Researcher: The target is thioredoxin from Acinetobacter: MNTVTEYNENNFQDFEHHSGLAVIRFYAHWCTPCVQSKPTFIRLAQQSSNNIKFGQVNIDQSPILTQRYQIYGLPSILFFDHGQIVKRMTGLLTLQQYIQTLEQLELRSEVDSNLNDHQA

The starting binder is a nanobody, numbered sequentially along its chain: EVQLVESGGGVVQPGGSLRLSCAASGFTFSDWISYWYRQAAGIERELIASIDNDGSTYYVDSVKGRFTISRDNSENTMYLQMNSLRAEDTGLYYCAKLEVDYNSGGIRIDEGALVWGQGTLVTVSS

The two are predicted to dock like this:
Amino acid sequence: MNTVTEYNENNFQDFEHHSGLAVIRFYAHWCTPCVQSKPTFIRLAQQSSNNIKFGQVNIDQSPILTQRYQIYGLPSILFFDHGQIVKRMTGLLTLQQYIQTLEQLELRSEVDSNLNDHQA
Amino acid sequence: EVQLVESGGGVVQPGGSLRLSCAASGFTFSDWISYWYRQAAGIERELIASIDNDGSTYYVDSVKGRFTISRDNSENTMYLQMNSLRAEDTGLYYCAKLEVDYNSGGIRIDEGALVWGQGTLVTVSS
């Protein structure tokens, strides 16, 4: 079952070290759009490949991560590929917008990996 | 300019108690989240507790039930009551504040809004 893992400053290395696509949301409990959008993010995780890691960070518990990743608005959604940010989105998105974004990133990642293997 | 000054650290035996204070000055008209961190020798700082502007609290598992964060808004002071202290609680304790903007037509966190105190040393030894 693909679930959304809670990350903080003590365990975030597990997220950063994921060797494929990963998606993380930054949120706060006092952020009304964050609360309203959580079910959509959970559905995205449930419908996505088990190869994709999903997480969230509560800024009330992780101000150093909030500063490190330059979170200036909530919710913020960061897409990682092999530990590097490849896309950033802020605000409310539909499930279909999320799915379309991940499909594009999955296709791009497979092409880049094959090209890098042949270019050695 | 926002300044944070910790006090109340010292040497205590295992099982003992200490109360740390964090006095804040120079705050502007903004909302904030307040934090306690600790740093043991050779380890990166770790969050141990937080309290936001409406009083909601968070604790890491290693201190839950033993430590209590609180604040006195009339004195701009935050506290950490530490009970049942253990040797692994030894370290430099920092307070920190993240300035946030709940009310400006959005939710914003300015770059550089995280402010740190100088730290107060807690030593738990027999």
């Amino acid at each position: 079952m693909n679930t959304v893992t809670e990350y903080n400053e003590n365990n975030f290395q597990d997220f950063e070290h994921h060797s494929g696509l990963a998606v993380i949301r930054f949120y706060a409990h006092w952020c009304t759009p964050c609360v309203q959008s959580k079910p959509t993010f959970i559905r995205l995780a449930q419908q996505s490949s088990n190869n994709i890691k999903f997480g969230q960070v509560n800024i009330d518990q992780s101000p150093i991560l909030t500063q490190r990743y330059q979170i200036y608005g909530l919710p913020s959604i960061l897409f990682f590929d092999h530990g590097q940010i490849v896309k950033r989105m802020t605000g409310l998105l539909t499930l279909q917008q999320y799915i379309q974004t991940l499909e594009q990133l999955e296709l791009r990642s497979e092409v880049d990996s094959n090209l890098n293997d042949h270019q050695a | 300019e926002v300044q944070l000054v910790e006090s109340g650290g010292g040497v205590v035996q295992p099982g003992g108690s200490l109360r740390l204070s964090c006095a804040a000055s120079g705050f502007t008209f903004s909302d904030w989240i307040s934090y306690w961190y600790r740093q043991a020798a050779g380890i990166e700082r770790e969050l141990i507790a937080s309290i936001d502007n409406d009083g909601s609290t968070y604790y890491v598992d290693s201190v839950k039930g033993r430590f209590t964060i609180s604040r006195d808004n009339s004195e701009n002071t935050m506290y950490l009551q530490m009970n049942s202290l253990r040797a692994e609680d030894t370290g430099l304790y920092y307070c920190a504040k993240l300035e946030v903007d709940y009310n400006s037509g959005g939710i914003r966190i300015d770059e550089g809004a995280l402010v740190w105190g100088q730290g107060t040393l807690v030593t738990v030894s027999s």

Modeller: Every structure and binding effect we discuss is predicted by computer, not measured in a laboratory.

Researcher: What happens on changing the binder's isoleucine 107 to lysine, in CDR3?

Modeller: The candidate underperforms the starting design in silico. Ile107 rests against the target's Trp30, Cys31 and Leu74, whereas lysine yields no reliable binding pose. This hydrophobic patch probably accommodates a charge poorly. The starting design remains the baseline, the best so far, on which each candidate is built.

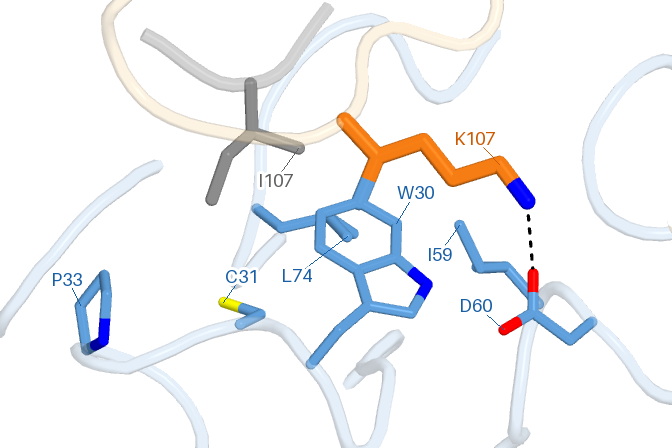
Isoleucine 107 (gray) to lysine (orange), with target residues including Trp30, Cys31 and Leu74 in blue. These views use one predicted model apiece and draw its polar contacts as dashes; the text goes by what most predictions agree on, which may be fewer bonds.

Researcher: And tyrosine 102 to isoleucine, in the same loop?

Modeller: That is predicted to improve binding and becomes the baseline. Both side chains lie against the target's Trp30, so the contacts don't explain the gain. A compact aliphatic group may simply fit the indole ring more comfortably.

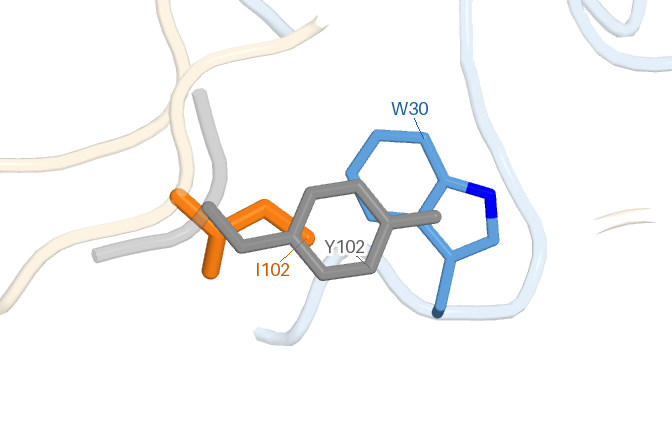
Tyrosine 102 to isoleucine, beside target Trp30.

Researcher: What about leucine 114 to glycine, late in CDR3?

Modeller: It underperforms badly in silico and is dropped. Leu114 covers Pro63 and Gln67 on a target helix, and with glycine the binder cannot be placed confidently. Removing the side chain probably sacrifices that packing and loosens the loop.

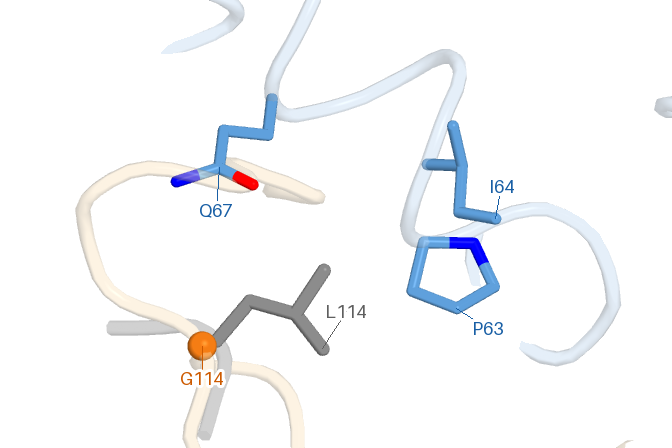
Leucine 114 to glycine, overlaid on the earlier pose near target Pro63, Ile64 and Gln67.

Researcher: Suppose we combine aspartate 54 to valine in CDR2 with isoleucine 107 to valine and isoleucine 109 to valine in CDR3?

Modeller: Predicted binding is severely impaired, so the baseline stands. The binder's Asp54 only grazes target His29, Ile107 sits on the hydrophobic patch, and Ile109 meets target Tyr72 through packing and a backbone hydrogen bond. No dependable pose emerges for the candidate, and no single substitution can be blamed.

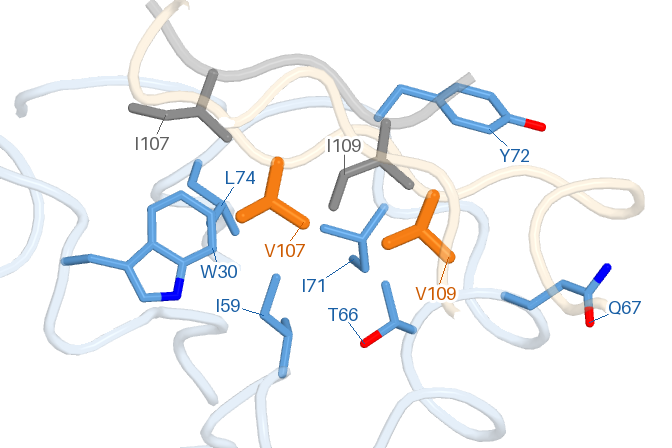
Isoleucines 107 and 109 to valine, overlaid on the earlier pose near target Trp30, Tyr72 and Leu74.

Researcher: How about glutamate 99 to lysine, glycine 105 to asparagine and isoleucine 107 to valine, all in CDR3?

Modeller: This candidate far outperforms the baseline in silico, and all three carry forward. Position 99 makes no lasting contact either way, while Asn105 newly brushes target Pro33. Val107 keeps the packing on target Trp30, Cys31 and Leu74 and adds a backbone-to-backbone hydrogen bond with Leu74. The shorter side chain may let the backbones approach, but valine also features in the previous candidate, so the credit belongs to the combination.

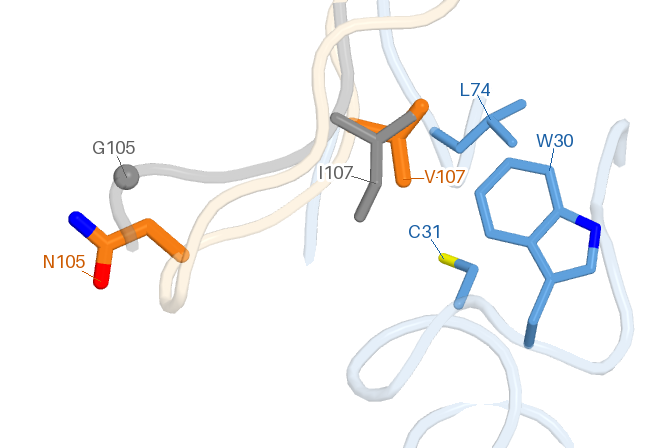
Isoleucine 107 to valine and glycine 105 to asparagine, with target Trp30, Cys31 and Leu74.

Researcher: In CDR1, what do phenylalanine 29 to leucine and isoleucine 33 to alanine do?

Modeller: They greatly impair predicted binding, and neither is kept. The binder's Ile33 spans target Trp30 and Ile59, while its Phe29 has no steady partner on the target. The candidate has no trustworthy pose. Alanine may leave a cavity, though Leu29 could also disturb the loop's shape.

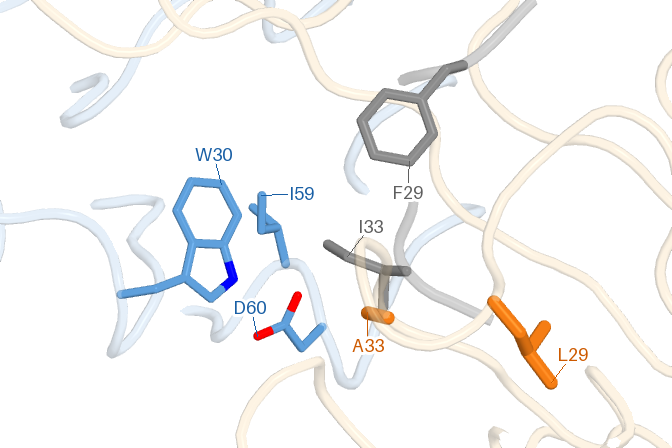
Isoleucine 33 to alanine and phenylalanine 29 to leucine, with target Trp30, Ile59 and Asp60.

Researcher: And isoleucine 33 to alanine with isoleucine 102 to tyrosine and leucine 114 to alanine?

Modeller: The set underperforms by a wide margin in silico and is discarded. The replaced residues together cover the target's Trp30, Ile59, Pro63 and Gln67, and without them the pose is uncertain. Two hydrophobic side chains shrink and a previously less favored tyrosine returns, so each could contribute.

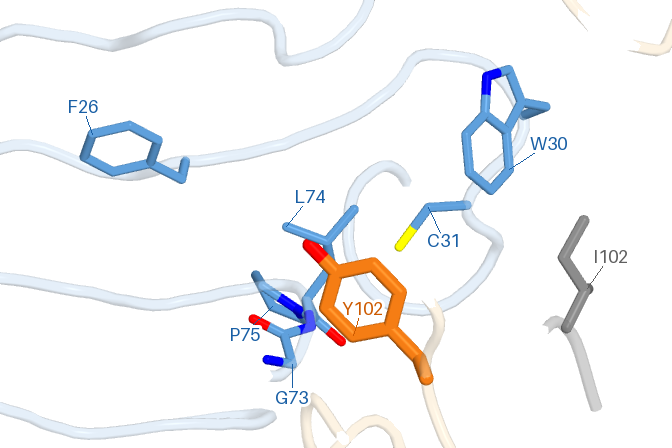
Isoleucine 102 to tyrosine, overlaid on the earlier pose with target Trp30, Cys31 and Leu74.

Researcher: What about isoleucine 33 to leucine alone?

Modeller: Predicted binding is essentially unchanged, and Ile33 stays. Leucine reaches the same target residues, Trp30 and Ile59, suggesting that hydrophobic bulk matters more here than where the side chain branches.

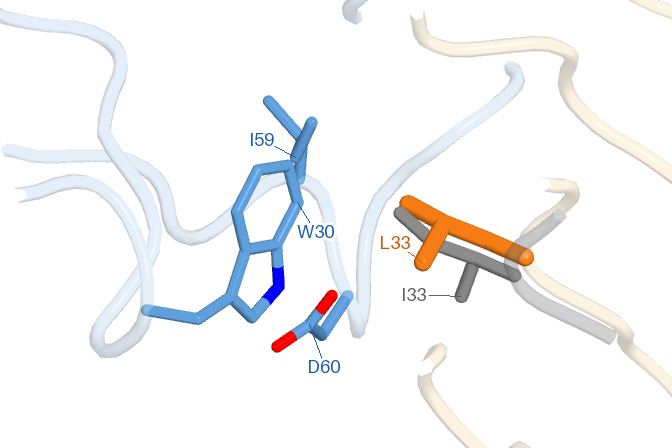
Isoleucine 33 to leucine, near target Trp30, Ile59 and Asp60.

Researcher: How does tyrosine 58 to phenylalanine, in CDR2, fare with leucine 114 to tyrosine?

Modeller: The pair is predicted to impair binding and is left out. Phe58 loses tyrosine's contact with target Gln61, and Tyr114 only skims target Ile59, Pro63, Thr66 and Gln67. The pose shifts: binder Ile33 leaves Ile59, and binder Tyr35 and Ser50 lose their hydrogen bonds to the target backbone at Ile59 and Asp60. A bulky ring at 114 might displace the binder, but its effect isn't isolated.

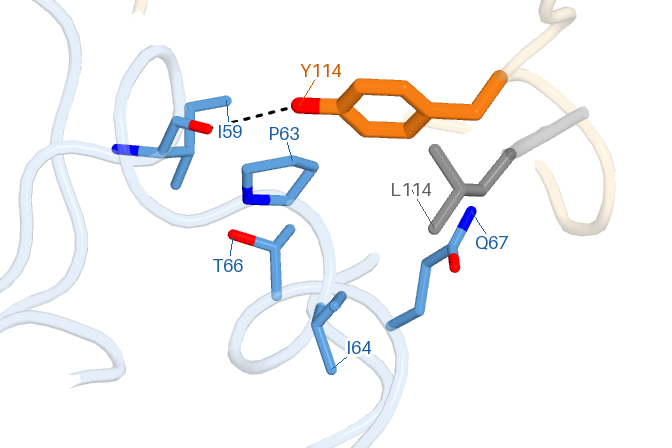
Leucine 114 to tyrosine, near target Ile59, Pro63, Thr66 and Gln67.

Researcher: What comes of valine 100 to isoleucine and serine 104 to proline, in CDR3?

Modeller: Together they outperform the baseline in silico, and both are adopted. Ile100 stays on target Trp30 with one more carbon, and Pro104 lightly touches target Pro33, where serine has no steady contact. The binder's Asp52 also gains packing against target Asp60. Fuller coverage of the indole, a stiffer loop or both could be responsible.

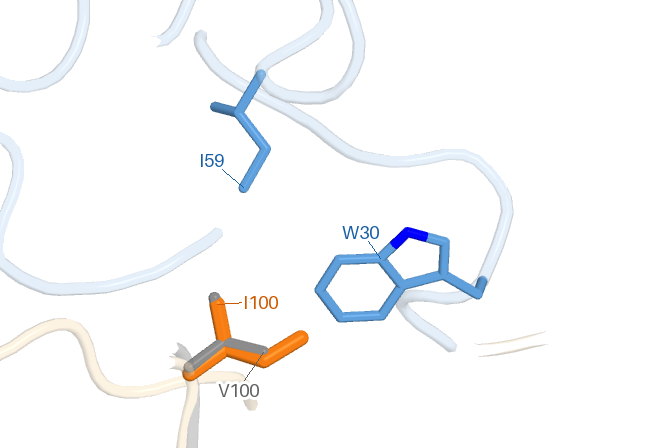
Valine 100 to isoleucine, beside target Trp30 and Ile59.

Researcher: And serine 56 to isoleucine, in CDR2?

Modeller: It underperforms in silico, so serine stays. Neither residue engages the target consistently, but binder Asp52 loses its packing on target Asp60. The cost may be indirect, through the conformation of CDR2.

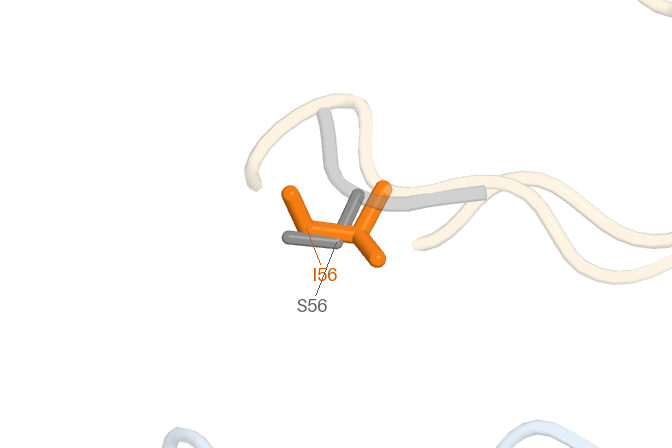
Serine 56 to isoleucine, with no target residue near enough to draw.

Researcher: What about serine 34 to methionine, in CDR1, with isoleucine 102 to arginine?

Modeller: That is predicted to impair binding sharply, and the baseline holds. The binder's Ser34 has no stable target contact, and Ile102 lies on target Trp30. With both replaced there is no convincing pose, so contacts cannot tell us which substitution matters.

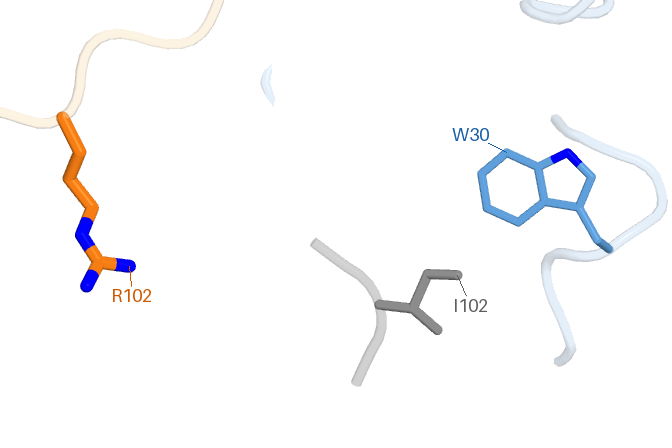
Isoleucine 102 to arginine, overlaid on the earlier pose beside target Trp30.

Researcher: How does arginine 108 to methionine, in CDR3, compare?

Modeller: Methionine underperforms in silico and isn't retained. Both residues only graze the target's Tyr72 and Gly73. The substitution removes a positive charge, but the contacts offer no explanation for the decline.

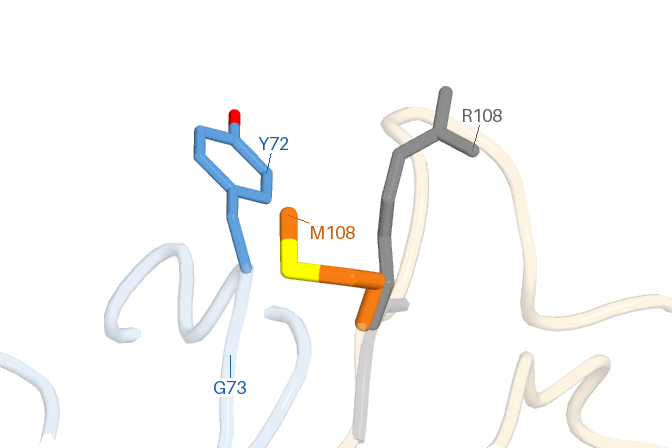
Arginine 108 to methionine, near target Tyr72 and Gly73.

Researcher: What about asparagine 53 to proline, in CDR2, with isoleucine 102 to arginine?

Modeller: Predicted binding improves, making this the baseline. Pro53 packs against target Trp30, which asparagine merely brushes, and Arg102 keeps contact with that ring, although binder Asp52 loses its packing on target Asp60. Proline's ring and arginine's flat, charged tip can both suit an aromatic face. Arginine's acceptance here suggests that Met34 is the earlier problem, without showing that arginine helps by itself.

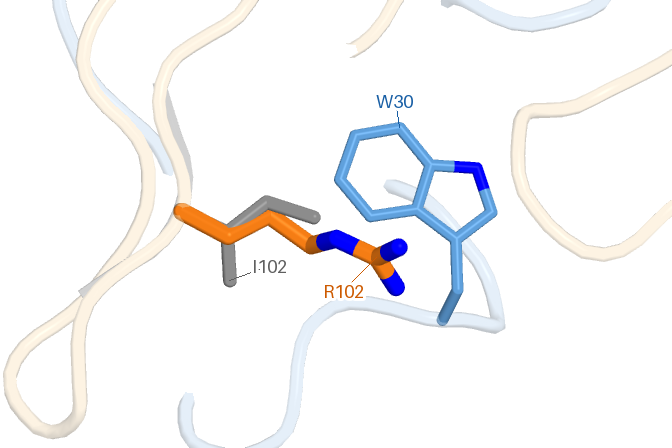
Isoleucine 102 to arginine, beside target Trp30.

Researcher: And valine 107 to leucine?

Modeller: It underperforms heavily in silico, so valine stays. Leucine preserves the packing on target Trp30, Cys31 and Leu74 and the backbone hydrogen bond, yet binder Glu111 loses contact with target Tyr72. The longer side chain may nudge the rest of CDR3, though that hardly explains so large a drop.

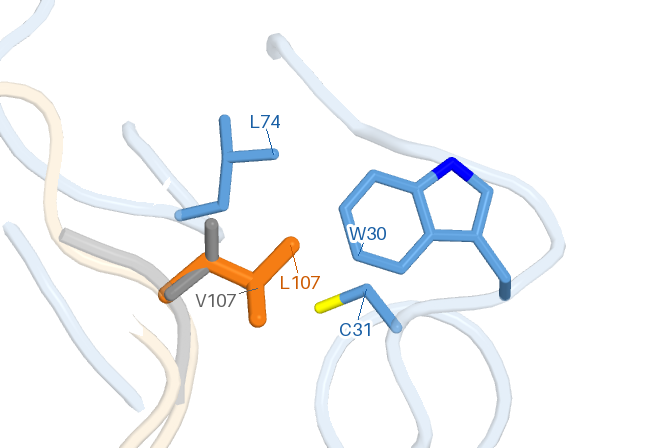
Valine 107 to leucine, with target Trp30, Cys31 and Leu74.

Researcher: What do leucine 98 to methionine, valine 107 to alanine and isoleucine 109 to phenylalanine do in CDR3?

Modeller: They are predicted to impair binding, and none is kept. Leu98 skims target Ile59 and Thr66, whereas Met98 presses on Pro63 and Thr66. Phe109 retains both interactions with target Tyr72 and spreads onto Ile59, Ile71, Gly73 and Leu74. Ala107 keeps its other contacts but loses target Cys31. Underfilling at 107 or crowding elsewhere may outweigh the added packing.

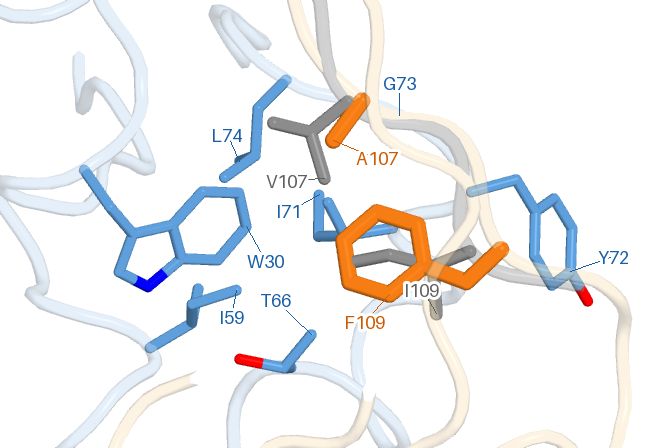
Isoleucine 109 to phenylalanine and valine 107 to alanine, with target Trp30, Ile59, Tyr72 and Leu74.

Researcher: How about valine 107 to tryptophan?

Modeller: Predicted binding is greatly impaired, and valine remains. Trp107 keeps valine's target partners and backbone hydrogen bond, and binder Asp52 gains a hydrogen bond to target His29, but Arg102 comes off target Trp30. As with leucine, extra bulk seems to cost a contact elsewhere in the loop.

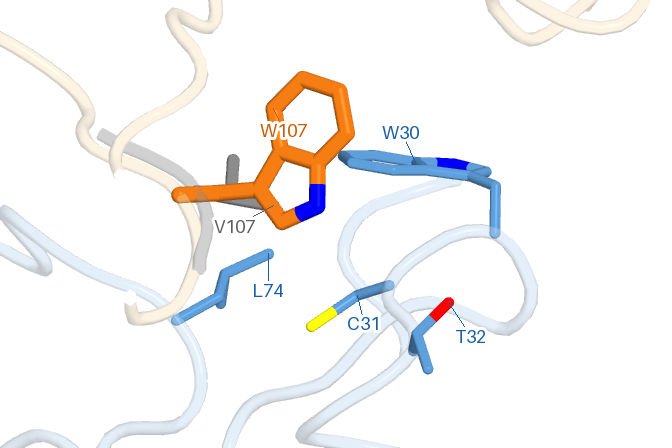
Valine 107 to tryptophan, with target Trp30, Cys31, Thr32 and Leu74.

Researcher: And leucine 98 to isoleucine?

Modeller: This underperforms in silico and is set aside. Isoleucine trades leucine's light touch on target Ile59 and Thr66 for firmer packing on Pro63 and Thr66, so the contacts don't account for the loss. Methionine makes those same contacts in a candidate that also underperforms.

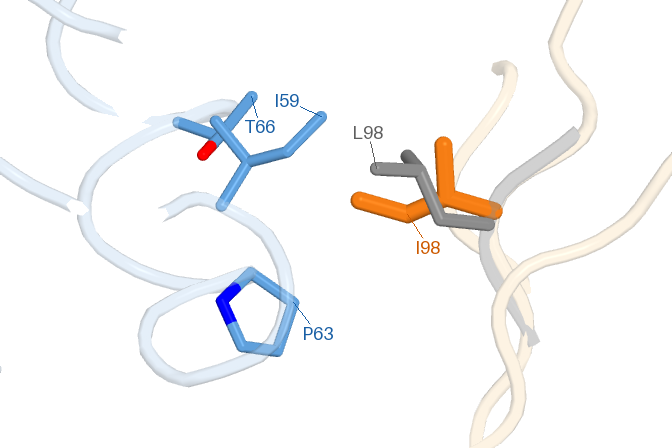
Leucine 98 to isoleucine, near target Ile59, Pro63 and Thr66.

Researcher: Which design is best overall?

Modeller: The one carrying Pro53, Lys99, Ile100, Arg102, Pro104, Asn105 and Val107. It far outperforms the starting design in silico, with a confidently predicted interface. Its sequence is: EVQLVESGGGVVQPGGSLRLSCAASGFTFSDWISYWYRQAAGIERELIASIDPDGSTYYVDSVKGRFTISRDNSENTMYLQMNSLRAEDTGLYYCAKLKIDRNPNGVRIDEGALVWGQGTLVTVSS

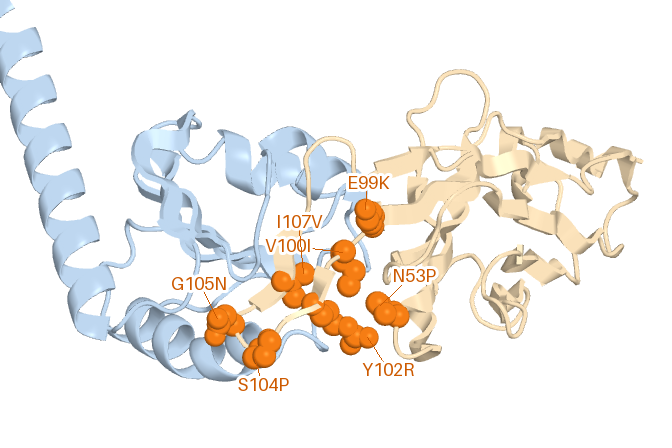
The final complex, with the target pale blue, the binder pale orange and side chains that differ from the start as orange spheres.

Researcher: So what does this target want from a binder?

Modeller: The predictions favor surrounding the target's Trp30, with isoleucine or leucine at binder position 33, an aliphatic residue at 100, and either isoleucine at 102 or, better, Arg102 together with Pro53. They also favor CDR3 pairing with the target backbone at Leu74 and Tyr72, through a compact hydrophobic Val107 and through Ile109.

Along the target helix, the favored design packs Leu114 and the framework residues Tyr37 and Trp116 against Pro63, Ile64 and Gln67. It keeps hydrogen bonds from binder Tyr35 and Ser50 to the target backbone and from Tyr37 to target Glu9, while binder Leu47 and Tyr58 cover target Gln61. Among these, only position 114 is varied alone.

The predictions argue against lysine, leucine or tryptophan at binder position 107, glycine at 114, and combinations that put alanine at 33 or alanine or tyrosine at 114. They also favor leaving Ser56, Leu98 and Arg108 in place, even though these touch the target little or not at all. Extra contact alone does not ensure better predicted binding.